The target is the bacterial iron donor protein CyaY: MSSEGISERDFERAADDTLRLLERALDGVDGLEVDLQMGVLTVEFGDGTKYVINSHRAARQIWMAAERTAWHFDPREGGARWQASKDGAELWTTVEGVLSRKLGSPVELPR

The starting binder is a nanobody (VHH) of 113 residues: QVQLVESGGGLVQPGRSLRLSCAASGYTISLGVMAWYRQAPGKQRELVASIYPSGFTYYADSVKGRFTISRDNGKNTVYLQMNSLKPEDTAVYYCNVVNSDYWGQGTQVTVSS

Backbone model:
């Protein structure tokens, strides 16, 4: 039951801030290039692989495509937190996980 | 090390105001999402208000229009102005860096006649 009535405007502001925070954190990680354009955060690795994290306004979710799978993150607490609708996985921890697996060493993003 | 120290709580009558402060050290408050949470006895902690690096603010429906979150980046301090206080606002109020283990000790707010 979705009782979290985040407005589209609040969603857009919170999601935009979240993607910008992720871009800044990712910019410090060796072994990848990050770019944020028009709500689409692209992470590219040396082998040409790309992971994508973007906001989806109509769904009021942040979506992530990586490792041939997708995560759909719902905003919690007005967009202060983001959790996957399927299993509750937290956005930042999930990003750390996919990067750690891809790069072969632990990645810890600054918050 | 990161420290968050709340102050400004107290006992007040319904309809009065309080201003809470959260002084941060070891963390630059403009770089993350700062939030006030509250927890009443026997209840789950709930978000009250948050302020984002961009200056965007968000409020729980129960406090919207009565509470205002703000910050002074020069003093590295987050504030919560609480107006028109009600008995249901009674709780321990905590400052938090969202998505972190960084919490303050909490400050008690009691609204009672």
């Amino acid at each position: 039951m979705s009782s979290e009535g985040i407005s589209e405007r609040d969603f857009e502001r919170a999601a935009d801030d979240t993607l910008r925070l992720l871009e800044r954190a990712l910019d410090g990680v060796d072994g990848l290039e990050v770019d944020l354009q028009m709500g689409v955060l692209t992470v590219e690795f040396g082998d040409g692989t790309k992971y994508v994290i973007n906001s989806h306004r109509a769904a009021r979710q942040i979506w992530m495509a990586a490792e041939r799978t997708a995560w759909h993150f719902d905003p919690r607490e007005g967009g202060a937190r983001w959790q996957a609708s399927k299993d509750g996985a937290e956005l930042w921890t999930t990003v750390e996980g996919v990067l750690s697996r891809k790069l072969g060493s632990p990645v810890e993003l600054p918050r | 090390q990161v420290q968050l120290v709340e102050s400004g709580g107290g006992l007040v009558q319904p309809g009065r105001s309080l201003r809470l402060s959260c002084a941060a050290s070891g963390y630059t408050i403009s770089l993350g999402v700062m939030a006030w949470y509250r927890q009443a006895p026997g209840k789950q902690r709930e978000l009250v208000a948050s302020i984002y690096p961009s200056g965007f603010t968000y409020y729980a429906d129960s406090v919207k229009g009565r509470f205002t979150i703000s910050r002074d980046n020069g003093k590295n301090t987050v504030y919560l102005q609480m107006n028109s206080l009600k008995p249901e606002d009674t709780a321990v109020y905590y400052c938090n860096v969202v998505n972190s283990d960084y919490w303050g000790q909490g400050t008690q707010v009691t609204v009672s006649s």

The site on CyaY includes helix residues D10, R13, A14, D17, L21, R24 and W92, strand residues A80 and R81, and loop residues S2, E77, G78, G79, E90 and R111. Both chains are numbered sequentially, without an antibody numbering scheme.

All structures and binding effects here are inferred by computation, and none has been measured. Each variant is made from and compared with the baseline, the best design up to that point. Substitutions are always in the binder.

What follows from F56->Y in CDR2 of the starting design?

Prediction: Affinity is expected to be greatly reduced. F56 rests against target helix residues D10, R13 and A14, whereas the tyrosine variant cannot be placed on the target with confidence. Tyrosine adds only a hydroxyl, so there may be no room or suitable partner for a polar group at the tip of the ring.

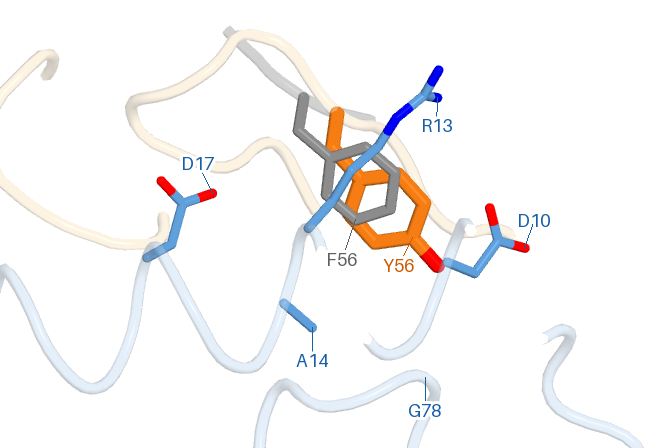
F56->Y is shown with the old side chain in gray, the new one in orange, and target D10, R13, A14, D17 and G78 in blue. Only one of the repeated predictions is pictured each time, with dashes for its possible hydrogen bonds; the text counts only contacts that most of the models share.

How does G32->I in CDR1 fare?

Prediction: This substitution is expected to reduce affinity sharply. G32 only grazes target R111, and isoleucine leaves no reliable model of the complex. Glycine may matter for the shape of the loop, since it allows backbone angles and tight spacing that a branched side chain does not.

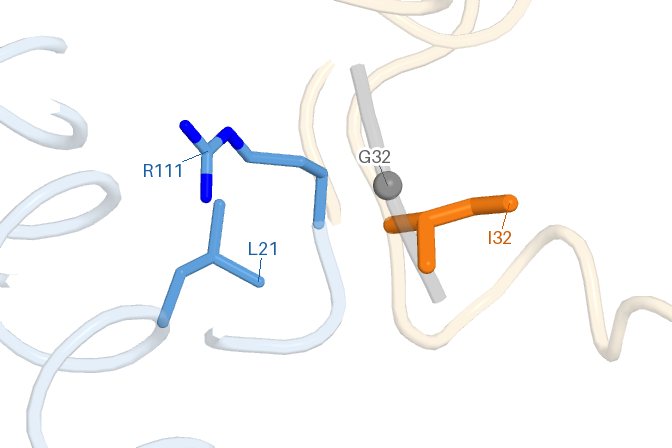
G32->I is shown near target L21 and R111.

What is the effect of F56->H in CDR2?

Prediction: Affinity is expected to stay about the same, and the starting design remains the baseline. Histidine keeps the packing against target R13 and trades that against D10 and A14 for a hydrogen bond to D17. Binder Y52 also loses its contact with target A14. The new bond plausibly offsets the lost packing.

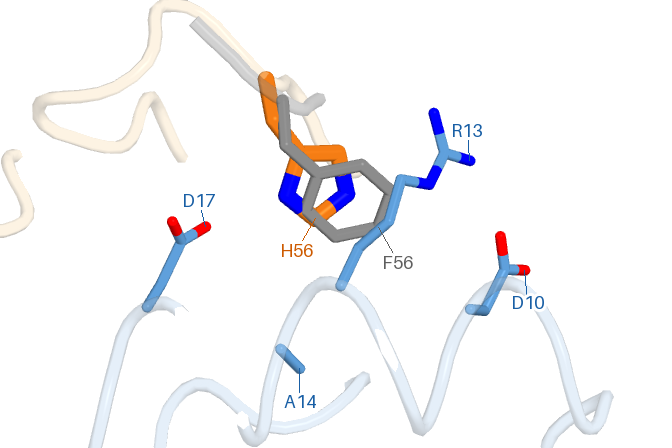
F56->H is shown with target D10, R13, A14 and D17.

What does V33->I in CDR1 do?

Prediction: It is expected to enhance affinity, and this variant becomes the baseline. Valine hardly reaches target L21, while isoleucine, one carbon larger, lies against both L21 and A80, probably filling a hydrophobic gap. Binder Y37 gains a hydrogen bond to target R81. Binder Y52 gains packing against target G79 and A80 but loses its bond to the G79 backbone.

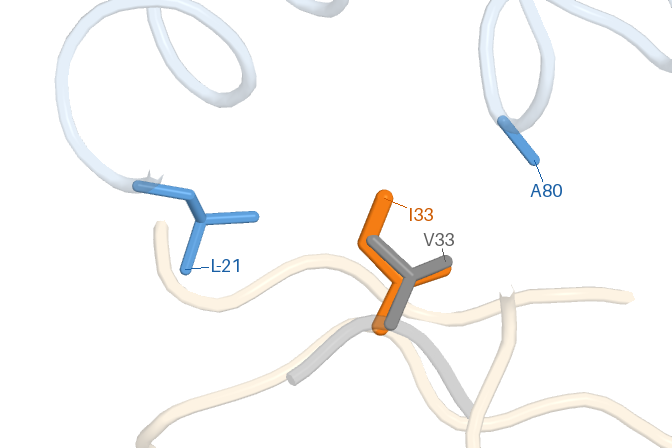
V33->I is shown with target L21 and A80.

With I33 in place, how does L31->F in CDR1 compare?

Prediction: Little change in affinity is expected, so the baseline keeps leucine. Both side chains lie against target R24, but the variant lacks the hydrogen bond from the backbone of binder residue 31 to that arginine. The larger ring seems to offer no net advantage.

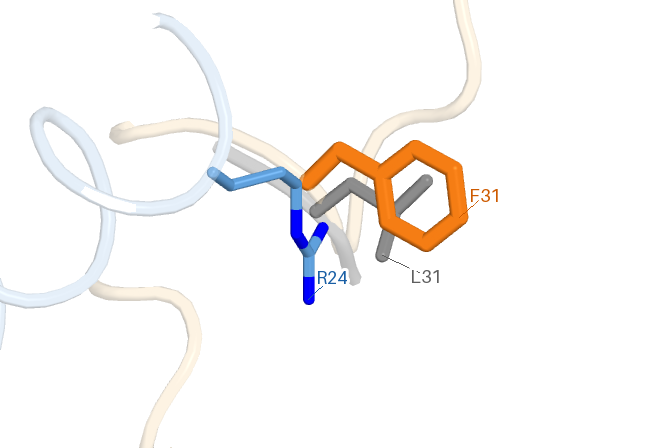
L31->F is shown beside target R24.

What happens with V98->F in CDR3?

Prediction: A large reduction in affinity is expected. Valine sits against target strand residues A80 and R81, and with phenylalanine no dependable binding arrangement emerges. The ring is probably too bulky for a space that suits a compact side chain.

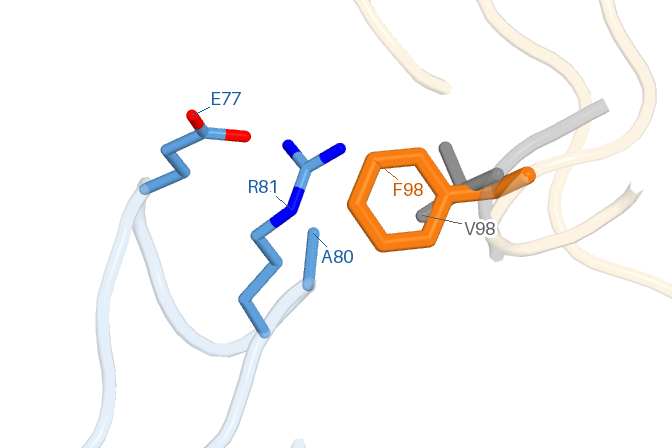
V98->F is shown with target E77, A80 and R81.

How does the design respond to Y52->D in CDR2?

Prediction: The substitution is expected to reduce affinity greatly. Tyrosine covers target A14, D17, G79 and A80 and hydrogen-bonds to the backbone of G78 and A80. The aspartate variant's position on the target is uncertain. Removing the ring and bringing a negative charge near target D17 could both contribute.

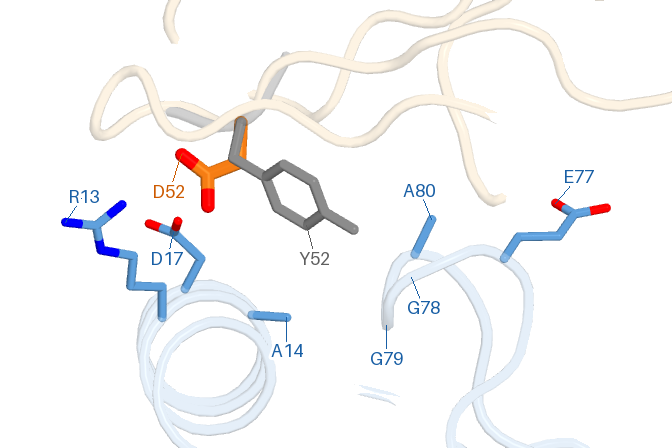
Y52->D is shown with the variant laid onto the earlier design's pose, near target residues including A14, D17, G78, G79 and A80.

What comes of G32->Y in CDR1?

Prediction: Affinity is expected to be much reduced. In this baseline G32 just brushes target L21, and the tyrosine variant finds no convincing fit. Both an aliphatic and an aromatic replacement fare badly, which suggests that the position cannot take bulk, though neither shows how a small side chain would behave.

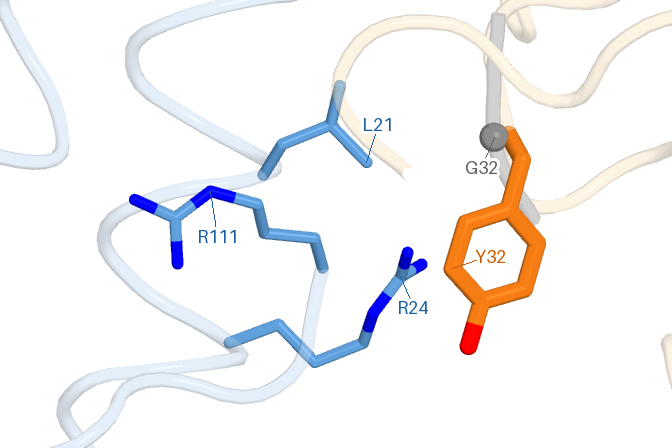
G32->Y is shown with target L21, R24 and R111.

How does L31->H in CDR1 fare?

Prediction: Enhanced affinity is expected, and H31 joins I33 in the baseline. Like leucine, histidine lies against target R24 and hydrogen-bonds to it through the binder backbone, so the contacts do not explain the gain. A compact polar ring may suit the surroundings of a charged residue better than leucine or phenylalanine does.

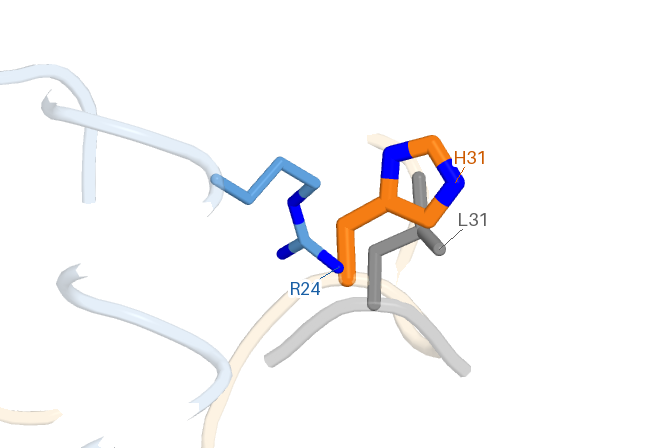
L31->H is shown beside target R24.

What is the effect of N99->K in CDR3?

Prediction: This change is expected to reduce affinity by a wide margin. N99 hydrogen-bonds to the backbone of target A80, and its own backbone bonds to target R111. Lysine keeps the A80 bond and lies against target W92 and R111, but the R111 bond disappears, as does the one from the binder's H31 backbone to target R24. A long, positive side chain may be poorly suited to a spot near target R81 and R111.

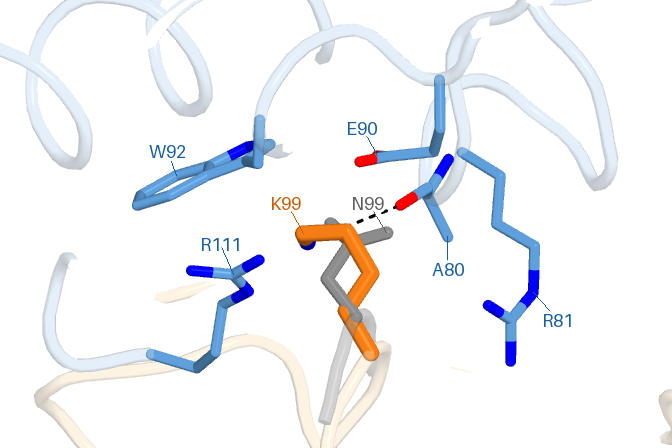
N99->K is shown with target A80, R81, E90, W92 and R111.

What does Y52->F in CDR2 do?

Prediction: It is expected to enhance affinity, so the baseline now carries H31, I33 and F52. The ring still covers target A14, D17, G79 and A80, although the hydrogen bonds to the G78 and A80 backbone go with the hydroxyl. Binder P53 gains packing against target D17, while binder H31 loses its backbone bond to target R24. Burying a hydroxyl means stripping away its water, and here the bonds it made may not have repaid that cost.

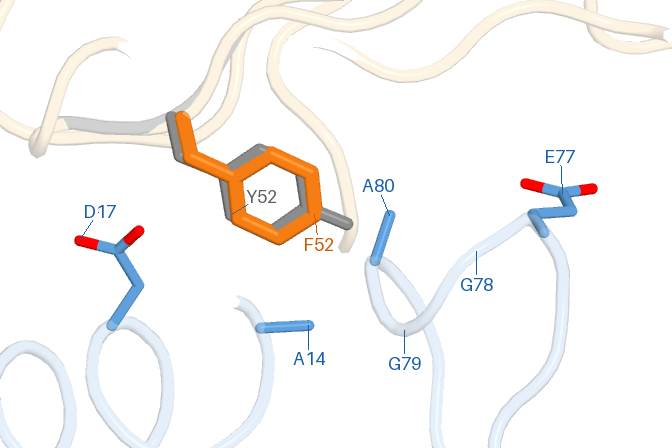
Y52->F is shown with target A14, D17 and E77 through A80.

What follows from G55->D in CDR2?

Prediction: Affinity is expected to be essentially unchanged, and glycine stays in the baseline. Either residue makes only glancing contact with target R13. Aspartate can pair with arginine, but here it appears too peripheral to form a useful salt bridge.

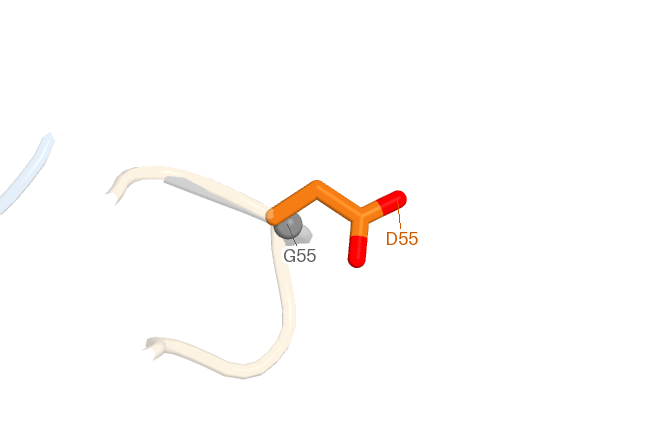
G55->D is shown with no target residue close enough to be drawn.

How does F52->T in CDR2 compare with the baseline?

Prediction: Reduced affinity is expected. Threonine touches target D17 and hydrogen-bonds to it, but gives up the ring's contacts with A14, G79 and A80. Target D17 also loses its packing with binder P53 and its bond to the backbone of binder S54. A local polar contact apparently cannot replace the broad coverage of a ring.

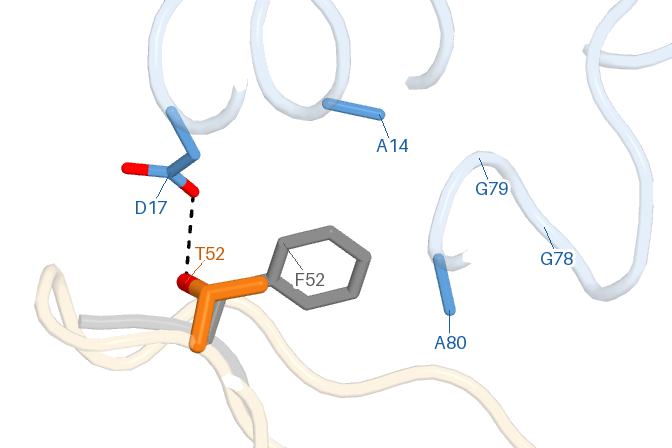
F52->T is shown with target A14, D17, G78, G79 and A80.

What happens with F56->T in CDR2?

Prediction: The substitution is expected to reduce affinity severely. Where phenylalanine lies across target D10, R13 and A14, threonine only skims R13 and D17. Binder N99 gains packing against target R111, evidently too little to compensate. Together with the histidine and tyrosine variants, this suggests that position 56 needs a flat ring no longer than phenylalanine's.

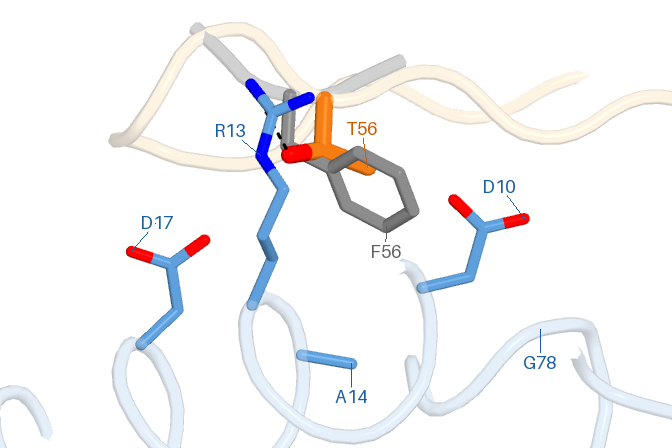
F56->T is shown with target D10, R13, A14, D17 and G78.

What comes of S54->M in CDR2?

Prediction: Affinity is expected to be strongly reduced. Serine hydrogen-bonds to target D17 through both its side chain and its backbone. Methionine keeps the backbone bond but can only lean its side chain against D17. Although the binder's H31 backbone regains its bond to target R24, covering a carboxylate with a nonpolar group in place of a hydroxyl is probably costly.

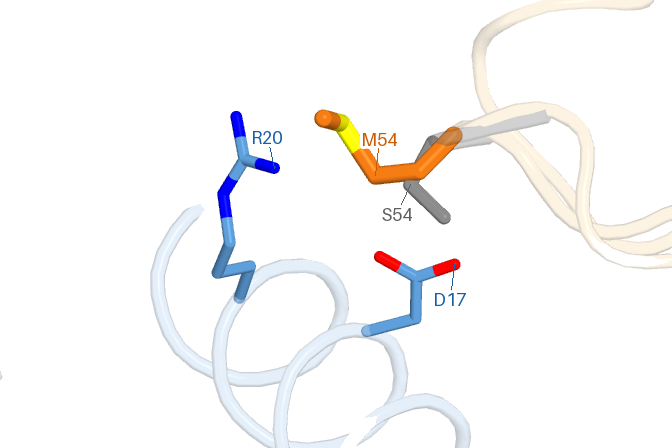
S54->M is shown with target D17 and R20.

How does the design respond to S54->T at the same position?

Prediction: It is expected to reduce affinity, though less than methionine does. Threonine keeps a side-chain hydrogen bond to target D17 and presses against it, but the backbone bond is lost. Binder F56 loses its packing against target A14, while the binder's H31 backbone bonds to target R24 again. The extra methyl group may nudge CDR2 out of its close fit with the helix.

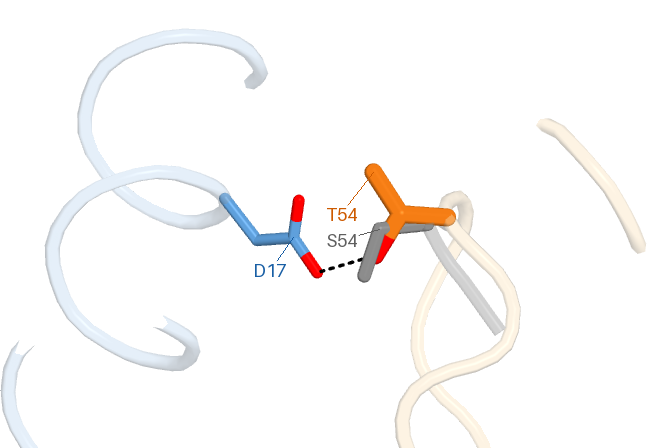
S54->T is shown beside target D17.

What is the effect of F52->D in CDR2?

Prediction: A steep reduction in affinity is expected. The modelled binder adopts a different pose, in which its D52 touches the target's own V52 instead of the A14, D17, G79 and A80 patch that phenylalanine covers. As with Y52->D, the likely lesson is that this patch favors a ring over a small acidic group.

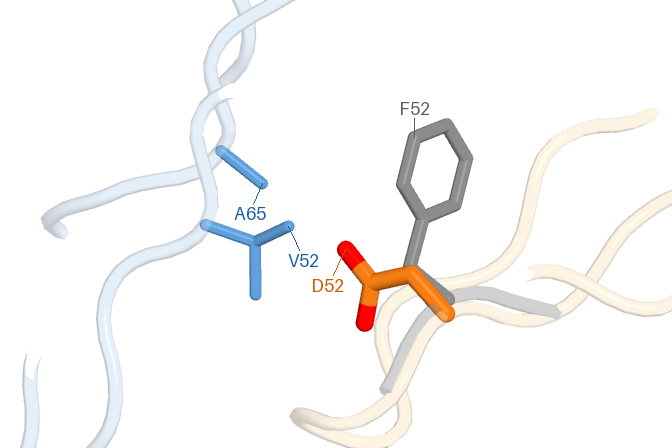
F52->D is shown with the old binder laid onto the variant's pose, near target V52 and A65.

How does P53->I in CDR2 fare?

Prediction: Affinity is expected to be reduced, so proline stays. Isoleucine keeps proline's contacts with target D17 and L21, and its backbone adds a hydrogen bond to D17. Binder H31 regains its backbone bond to target R24, but binder F56 loses its packing against target A14. Proline's rigidity may help position the loop, a benefit that the added bonds do not seem to replace.

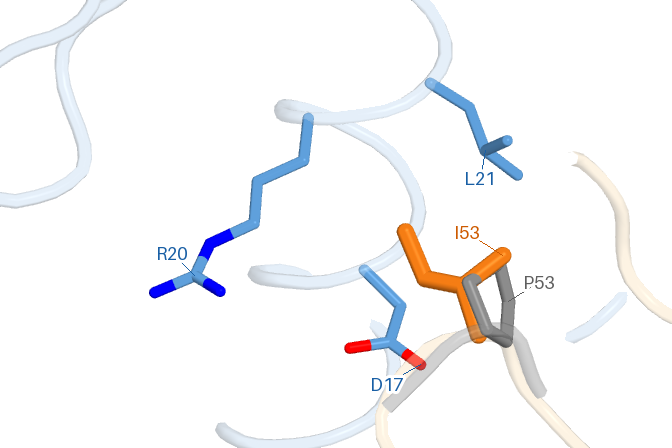
P53->I is shown with target D17, R20 and L21.

The best design overall is L31->H + V33->I + Y52->F, a combination expected to enhance affinity greatly over the starting design. Its interface is predicted with confidence and includes a hydrogen bond from the binder's H31 side chain to target R24.

Its sequence is: QVQLVESGGGLVQPGRSLRLSCAASGYTISHGIMAWYRQAPGKQRELVASIFPSGFTYYADSVKGRFTISRDNGKNTVYLQMNSLKPEDTAVYYCNVVNSDYWGQGTQVTVSS

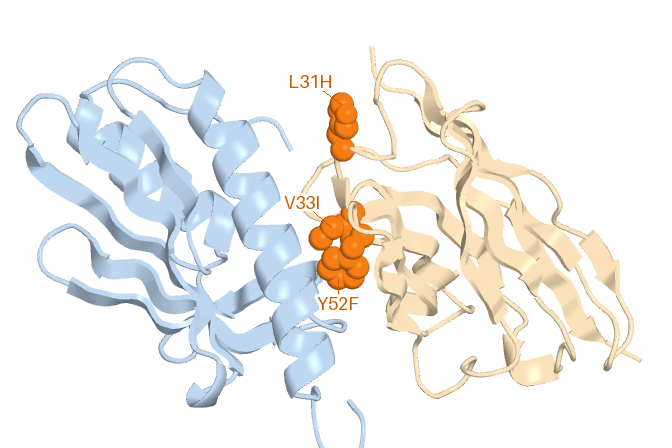
The whole final complex is shown with the target in pale blue, the binder in pale orange, and the side chains that differ from the start as orange spheres.

Against CyaY, the predictions favor a binder whose CDR2 fits closely around target D17. That means a phenylalanine ring at position 52 spanning target A14, D17, G79 and A80, proline at 53, and serine at 54 bonding to D17 through both side chain and backbone. At 56 they favor phenylalanine against the target helix, with histidine about as good.

In CDR1 they favor histidine at 31 against target R24, glycine at 32, and hydrophobic isoleucine at 33 reaching target L21 and A80. In CDR3 they favor compact V98 against target A80 and R81, and neutral, polar N99 bonding to A80 and R111. Binder framework residues Y37 and L47, along with Y58 of CDR2, meet target E77, and binder Y27 and S100 meet target R111, though no variant tests these positions.

The predictions argue against bulk at binder positions 32 and 98, aspartate or threonine at 52, isoleucine at 53, methionine or threonine at 54, tyrosine or threonine at 56, and lysine at 99. They favor modest refinements of shape and polarity, and an added hydrogen bond is not by itself a sign of higher predicted affinity.